The target was a DNA gyrase/topoisomerase IV subunit A-like protein from Nocardioides aurantiacus.

Target sequence: MAMASNDDGEQIWAKQERLTLLDALIAATSRRDEVFAVLSRSEDPERAVSELRQLLSIEEIPARAIVDLQLRRFTSGERQKLADMRAELLSELD

Starting nanobody, numbered sequentially along the chain: EVQLVESGGGLVQAGGSLRLSCVASGILLILDSMAWYRQPPGNERDWVATIGPFSAKYADSVKGRFTVSRDNAKNTLYLQMNSLEPEDTATYYCWDEDNGIWGQGTLVTVSS

All structures and binding effects described here were computed, not measured.

The first candidate changed phenylalanine 54 to histidine in CDR2 and was a poorer predicted binder. Phe54 had rested against the target's Glu17, Leu21 and Ile61, whereas the variant could not be placed reliably. A smaller, more polar ring probably suited this largely hydrophobic patch less well.

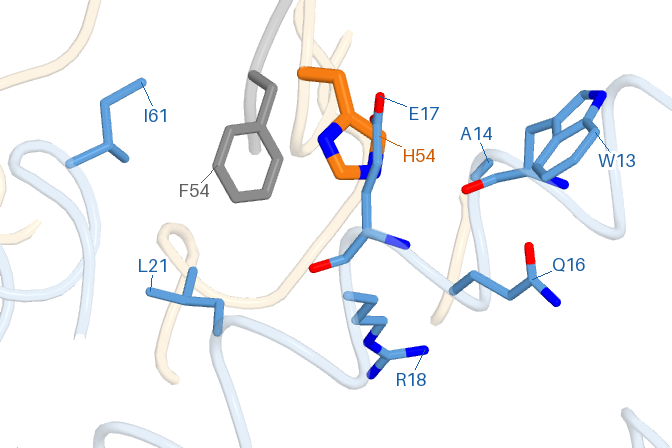
Phenylalanine 54 to histidine, overlaid on the earlier pose near target Glu17, Leu21 and Ile61, with the old side chain gray, the new one orange and target residues blue. Only one of the repeated predictions is pictured each time, with dashes for its possible hydrogen bonds; only those that persist from model to model count as bonds in the text.

Mutating aspartate 32 to isoleucine in CDR1 left predicted binding about the same. Asp32 had formed a salt bridge with the target's Arg18, which isoleucine only grazed. That charge pair appeared dispensable, and the starting design remained the current lead.

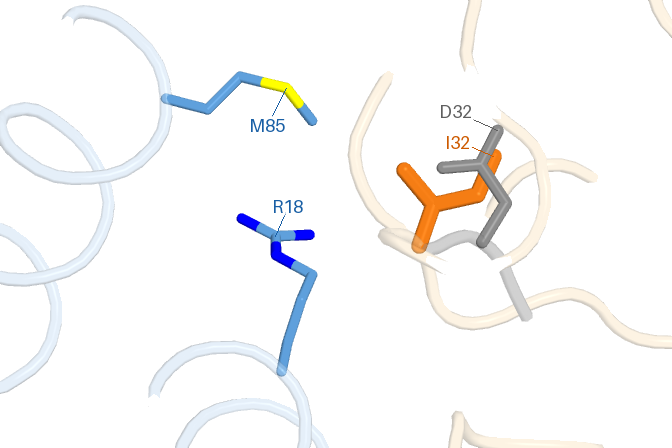
Aspartate 32 to isoleucine, with target Arg18 and Met85.

With leucine 28 to glycine, also in CDR1, the candidate performed much like the current lead in silico and was not adopted. Leu28 had leaned on the target's Leu69 and Arg73, while glycine just brushed Arg73. The binder's Ile30 also lost touch with target Leu21. The contacts did not explain why these losses cost so little.

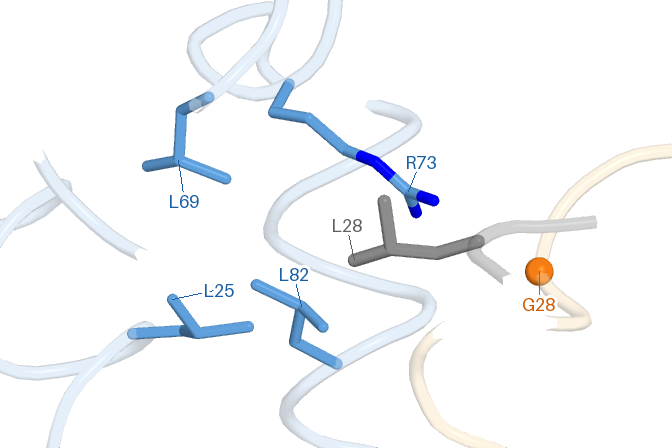
Leucine 28 to glycine, with target Leu69 and Arg73.

Changing glycine 52 to alanine in CDR2 strengthened the modelled interaction. Glycine had made no consistent contact, but alanine nestled against the target's helical Trp13 and Ala14. Its methyl group plausibly filled a small hydrophobic gap and may also have steadied the loop. This candidate became the current lead.

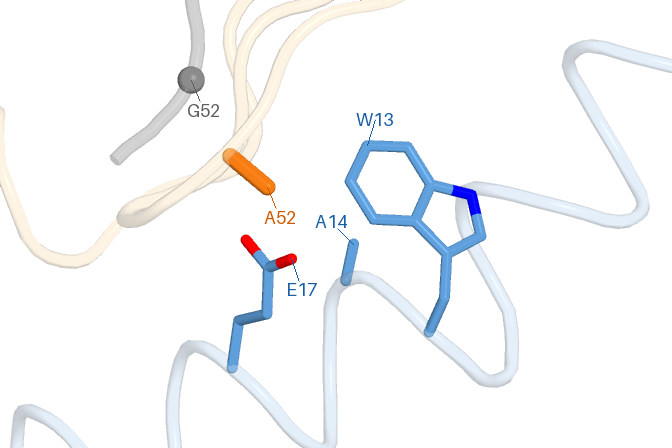
Glycine 52 to alanine, with target Trp13, Ala14 and Glu17.

Predicted binding was weaker after mutating serine 55 to glycine in CDR2. Ser55 had hydrogen-bonded to the target's Glu17 through both backbone and side chain, and the variant yielded no trustworthy binding arrangement. Losing the hydroxyl and loosening the loop could both have contributed.

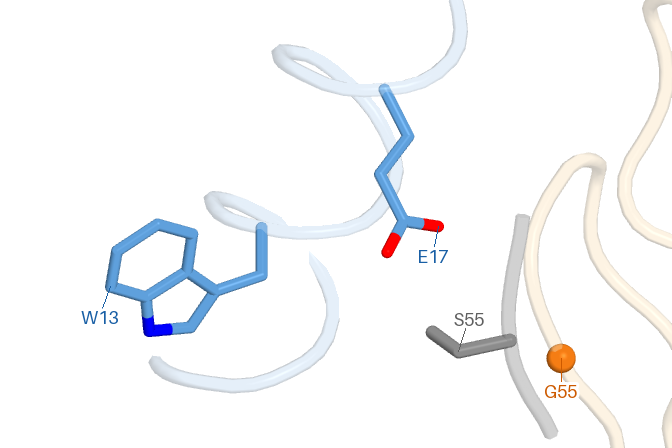
Serine 55 to glycine, with target Trp13 and Glu17.

The next candidate combined proline 53 to alanine with lysine 57 to arginine, both in CDR2, and was a comparable predicted binder. Ala53 kept proline's contacts with target Glu17 and Leu21 and gave up Arg18, but added a backbone hydrogen bond to Glu17. Arg57 lay against target Trp13 as lysine had, while the binder's Phe54 lost contact with Leu21. Gains and losses may have balanced, and neither mutation was kept.

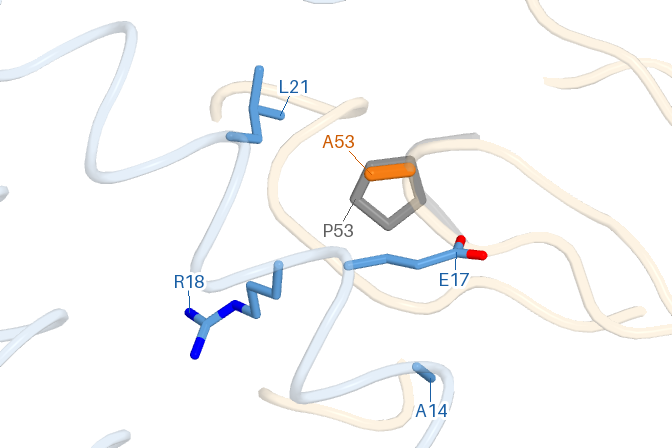
Proline 53 to alanine, with target Glu17, Arg18 and Leu21.

A candidate carrying serine 55 to tyrosine underperformed in silico. In place of serine's hydrogen bonds to target Glu17, there was no dependable pose to inspect. Tyrosine carries its hydroxyl at the end of a bulky ring, so the position seemed to need one close to the backbone.

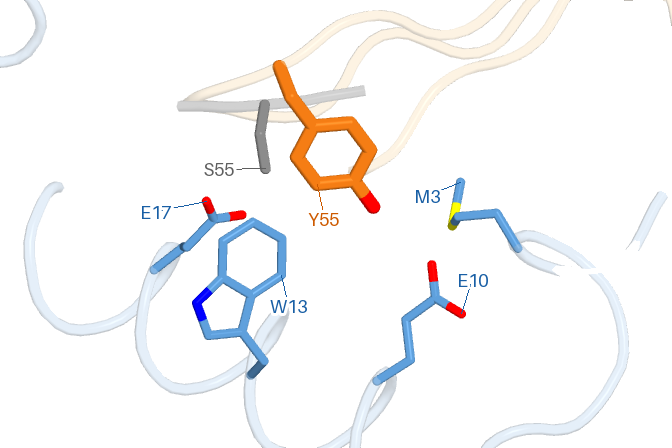
Serine 55 to tyrosine, with target Trp13 and Glu17.

Aspartate 98 to asparagine, in CDR3, made a far better predicted binder, which became the current lead. Asn98 stayed against the target's Arg18 but replaced the salt bridge with a hydrogen bond, and the binder's Asp32 also lost its salt bridge to that arginine. The target has acidic residues nearby, including Glu10, so a neutral amide may have engaged Arg18 without being repelled by them.

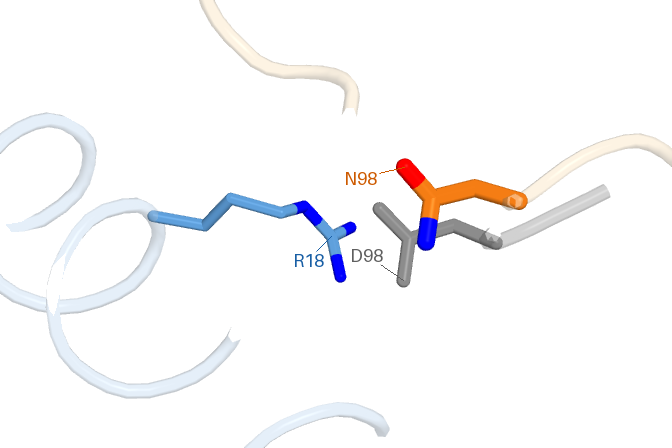
Aspartate 98 to asparagine, with target Arg18.

The modelled interaction got weaker when asparagine 98 was changed to glycine. The hydrogen bond and close contact with target Arg18 disappeared, and the return of the binder's Asp32 salt bridge did not compensate. This suggested that the amide itself was useful, beyond simply removing a negative charge.

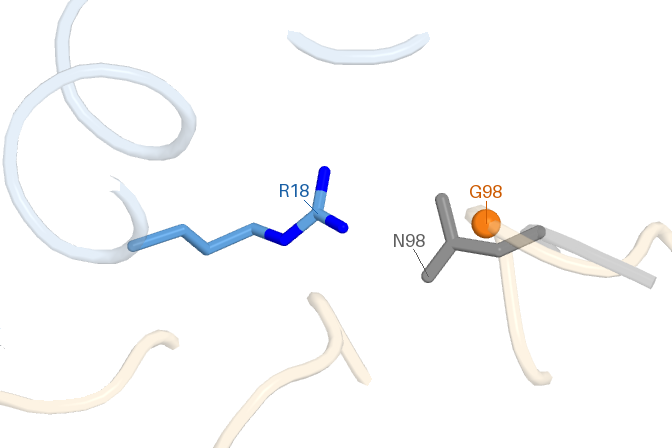
Asparagine 98 to glycine, with target Arg18.

Leucine 28 to glycine, now made in a lead carrying Ala52 and Asn98, gave weaker predicted binding. The leucine's contact with target Arg73 vanished, as did those of binder Ile30 with target Leu21 and framework Asn72 with target Asp68. The same mutation had been neutral earlier, so the value of Leu28 apparently depended on the rest of the interface.

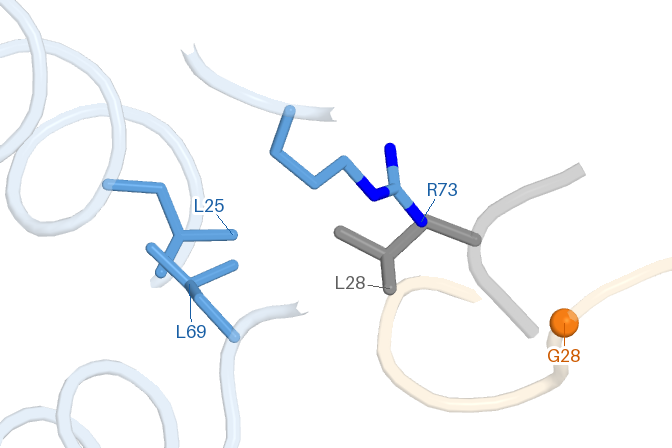
Leucine 28 to glycine, with target Leu25, Leu69 and Arg73.

A candidate pairing serine 55 to threonine with glycine 100 to lysine outperformed the current lead in silico and replaced it. Thr55 preserved the backbone and side-chain hydrogen bonds to target Glu17 and, with its extra methyl group, also reached Trp13. In CDR3, where Gly100 had made no lasting contact, lysine skimmed the target's loop residues Asp8 and Gly9, bringing positive charge to an acidic stretch. Either mutation, or both, could have produced the gain.

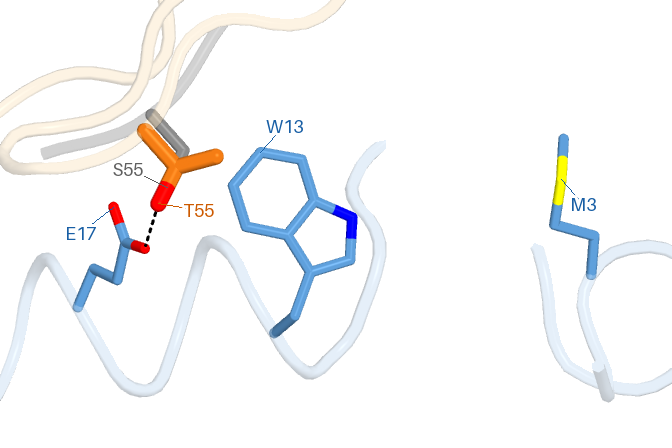
Serine 55 to threonine, with target Trp13 and Glu17.

Isoleucine 30 to glutamate in CDR1, together with proline 53 to alanine, made predicted binding far weaker. Ile30 had sat against target Leu21, whereas glutamate only fleetingly met Leu21, Leu25 and Leu69. Ala53 again traded Arg18 contact for a backbone hydrogen bond to Glu17. The binder's Thr50 reached target Trp13, but Leu31 lost its backbone bond to Arg18, and Leu28 and Asn72 lost their contacts. Since Ala53 had been tolerated in an earlier pairing, a charge among leucines was the likelier cause, though it was never tested alone.

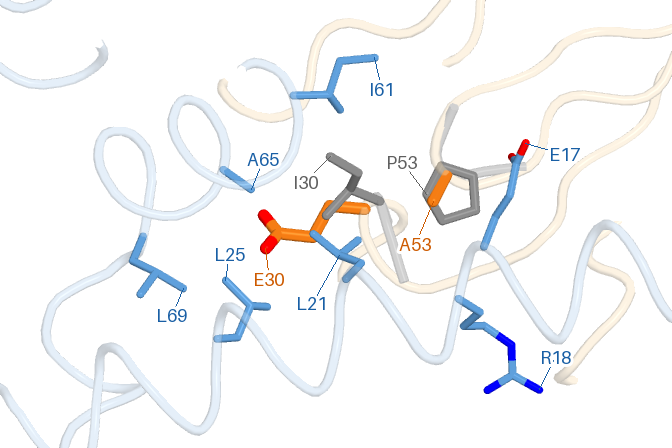
Isoleucine 30 to glutamate and proline 53 to alanine, with target Glu17, Arg18, Leu21, Leu25 and Leu69.

On its own, lysine 57 to arginine left the modelled interaction essentially unchanged and was not retained. Both long, positive side chains lay against the target's Trp13. The binder's Thr50 gained contact with that ring, while Thr55 moved its nonpolar contact from Trp13 to Glu17, apparently an even exchange.

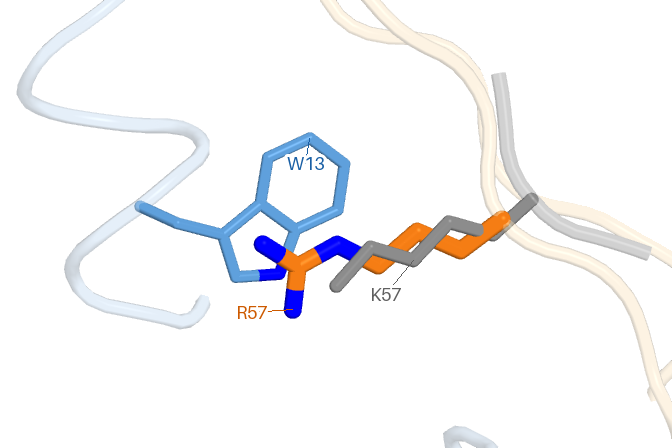
Lysine 57 to arginine, with target Trp13.

Mutating leucine 31 to glutamate in CDR1 produced a poorer predicted binder. Leu31 had fitted among the target's Leu21, Leu22, Leu25 and Met85. Glutamate kept the backbone hydrogen bond to Arg18 and formed a salt bridge with Arg73, but retained only Leu25 from that cluster. The pose shifted, the binder's Leu28 and Asn72 lost their contacts, and those around target Trp13 rearranged. The new charge pair seemed a poor substitute for hydrophobic burial.

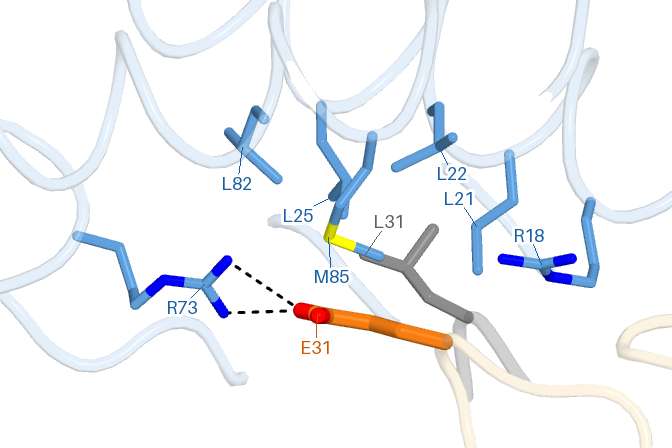
Leucine 31 to glutamate, with target Arg18, Leu21, Leu22, Leu25, Arg73 and Met85.

The candidate with phenylalanine 54 to arginine underperformed in silico. In the current lead, Phe54 spanned the target's Glu17, Thr20, Ile61 and Pro62. Arginine kept the backbone hydrogen bond to Glu17 and still touched Glu17 and Ile61, but lost Thr20 and Pro62 and formed no salt bridge. As with histidine, the site appeared to prefer a broad, nonpolar ring.

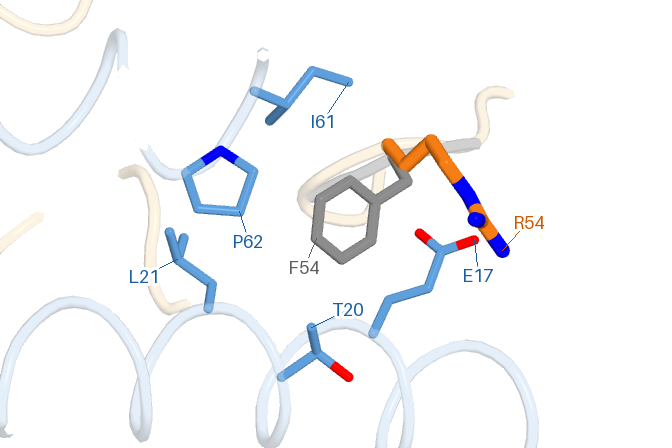
Phenylalanine 54 to arginine, with target Glu17, Thr20, Ile61 and Pro62.

Combining alanine 52 to leucine with phenylalanine 54 to tyrosine greatly weakened the modelled interaction. Both new residues kept their predecessors' target partners, but the binder's Ser33 lost its hydrogen bond and contact with target Glu10, and Glu97 no longer lay against that residue. Leucine may have been too bulky beside Trp13, or the tyrosine hydroxyl poorly accommodated; the two effects could not be separated.

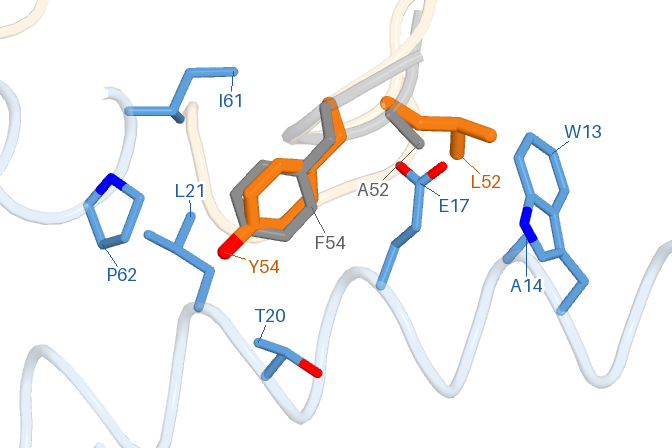
Alanine 52 to leucine and phenylalanine 54 to tyrosine, with target Trp13, Ala14, Glu17, Thr20, Ile61 and Pro62.

The best design overall carried glycine 52 to alanine, serine 55 to threonine, aspartate 98 to asparagine and glycine 100 to lysine. It was a far better predicted binder than the starting nanobody, with a confidently modelled interface.

Final sequence: EVQLVESGGGLVQAGGSLRLSCVASGILLILDSMAWYRQPPGNERDWVATIAPFTAKYADSVKGRFTVSRDNAKNTLYLQMNSLEPEDTATYYCWDENNKIWGQGTLVTVSS

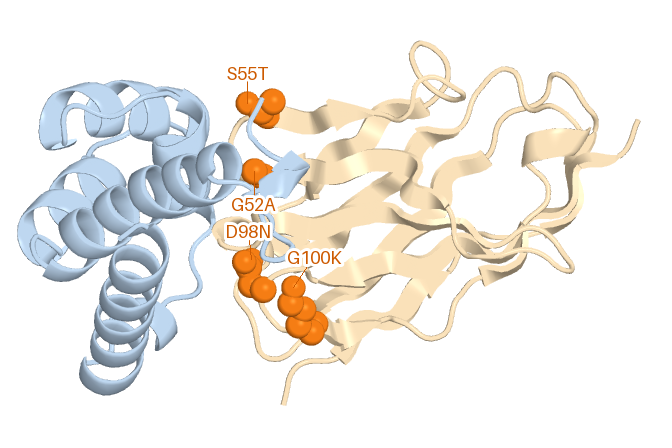
The final complex, with the target pale blue, the binder pale orange and side chains that differ from the start as orange spheres.

The predictions favored a binder that covered the target's helix from Trp13 to Leu25 with closely fitting side chains. In CDR1, that meant hydrophobic residues: Leu31 among target Leu21, Leu22, Leu25 and Met85, Ile30 against Leu21, and Leu28 beside Arg73. In CDR2, it meant a small alanine at 52 against target Trp13 and Ala14, phenylalanine at 54 over Thr20, Ile61 and Pro62, and a short hydroxyl side chain at 55 for Glu17. Lysine and arginine served equally at 57. In CDR3, a neutral amide at 98 was preferred, hydrogen-bonding to target Arg18 and Glu10, with binder Ser33 and Glu97 also engaging Glu10.

The models disfavored glycine at 55, 98 and, in the improved interface, 28, along with tyrosine at 55, histidine or arginine at 54, and glutamate at 31. Glutamate at 30, leucine at 52 and tyrosine at 54 were suspect, but appeared only in paired mutations. Overall, the predictions rewarded hydrophobic fit and well-placed hydrogen bonds more than salt bridges.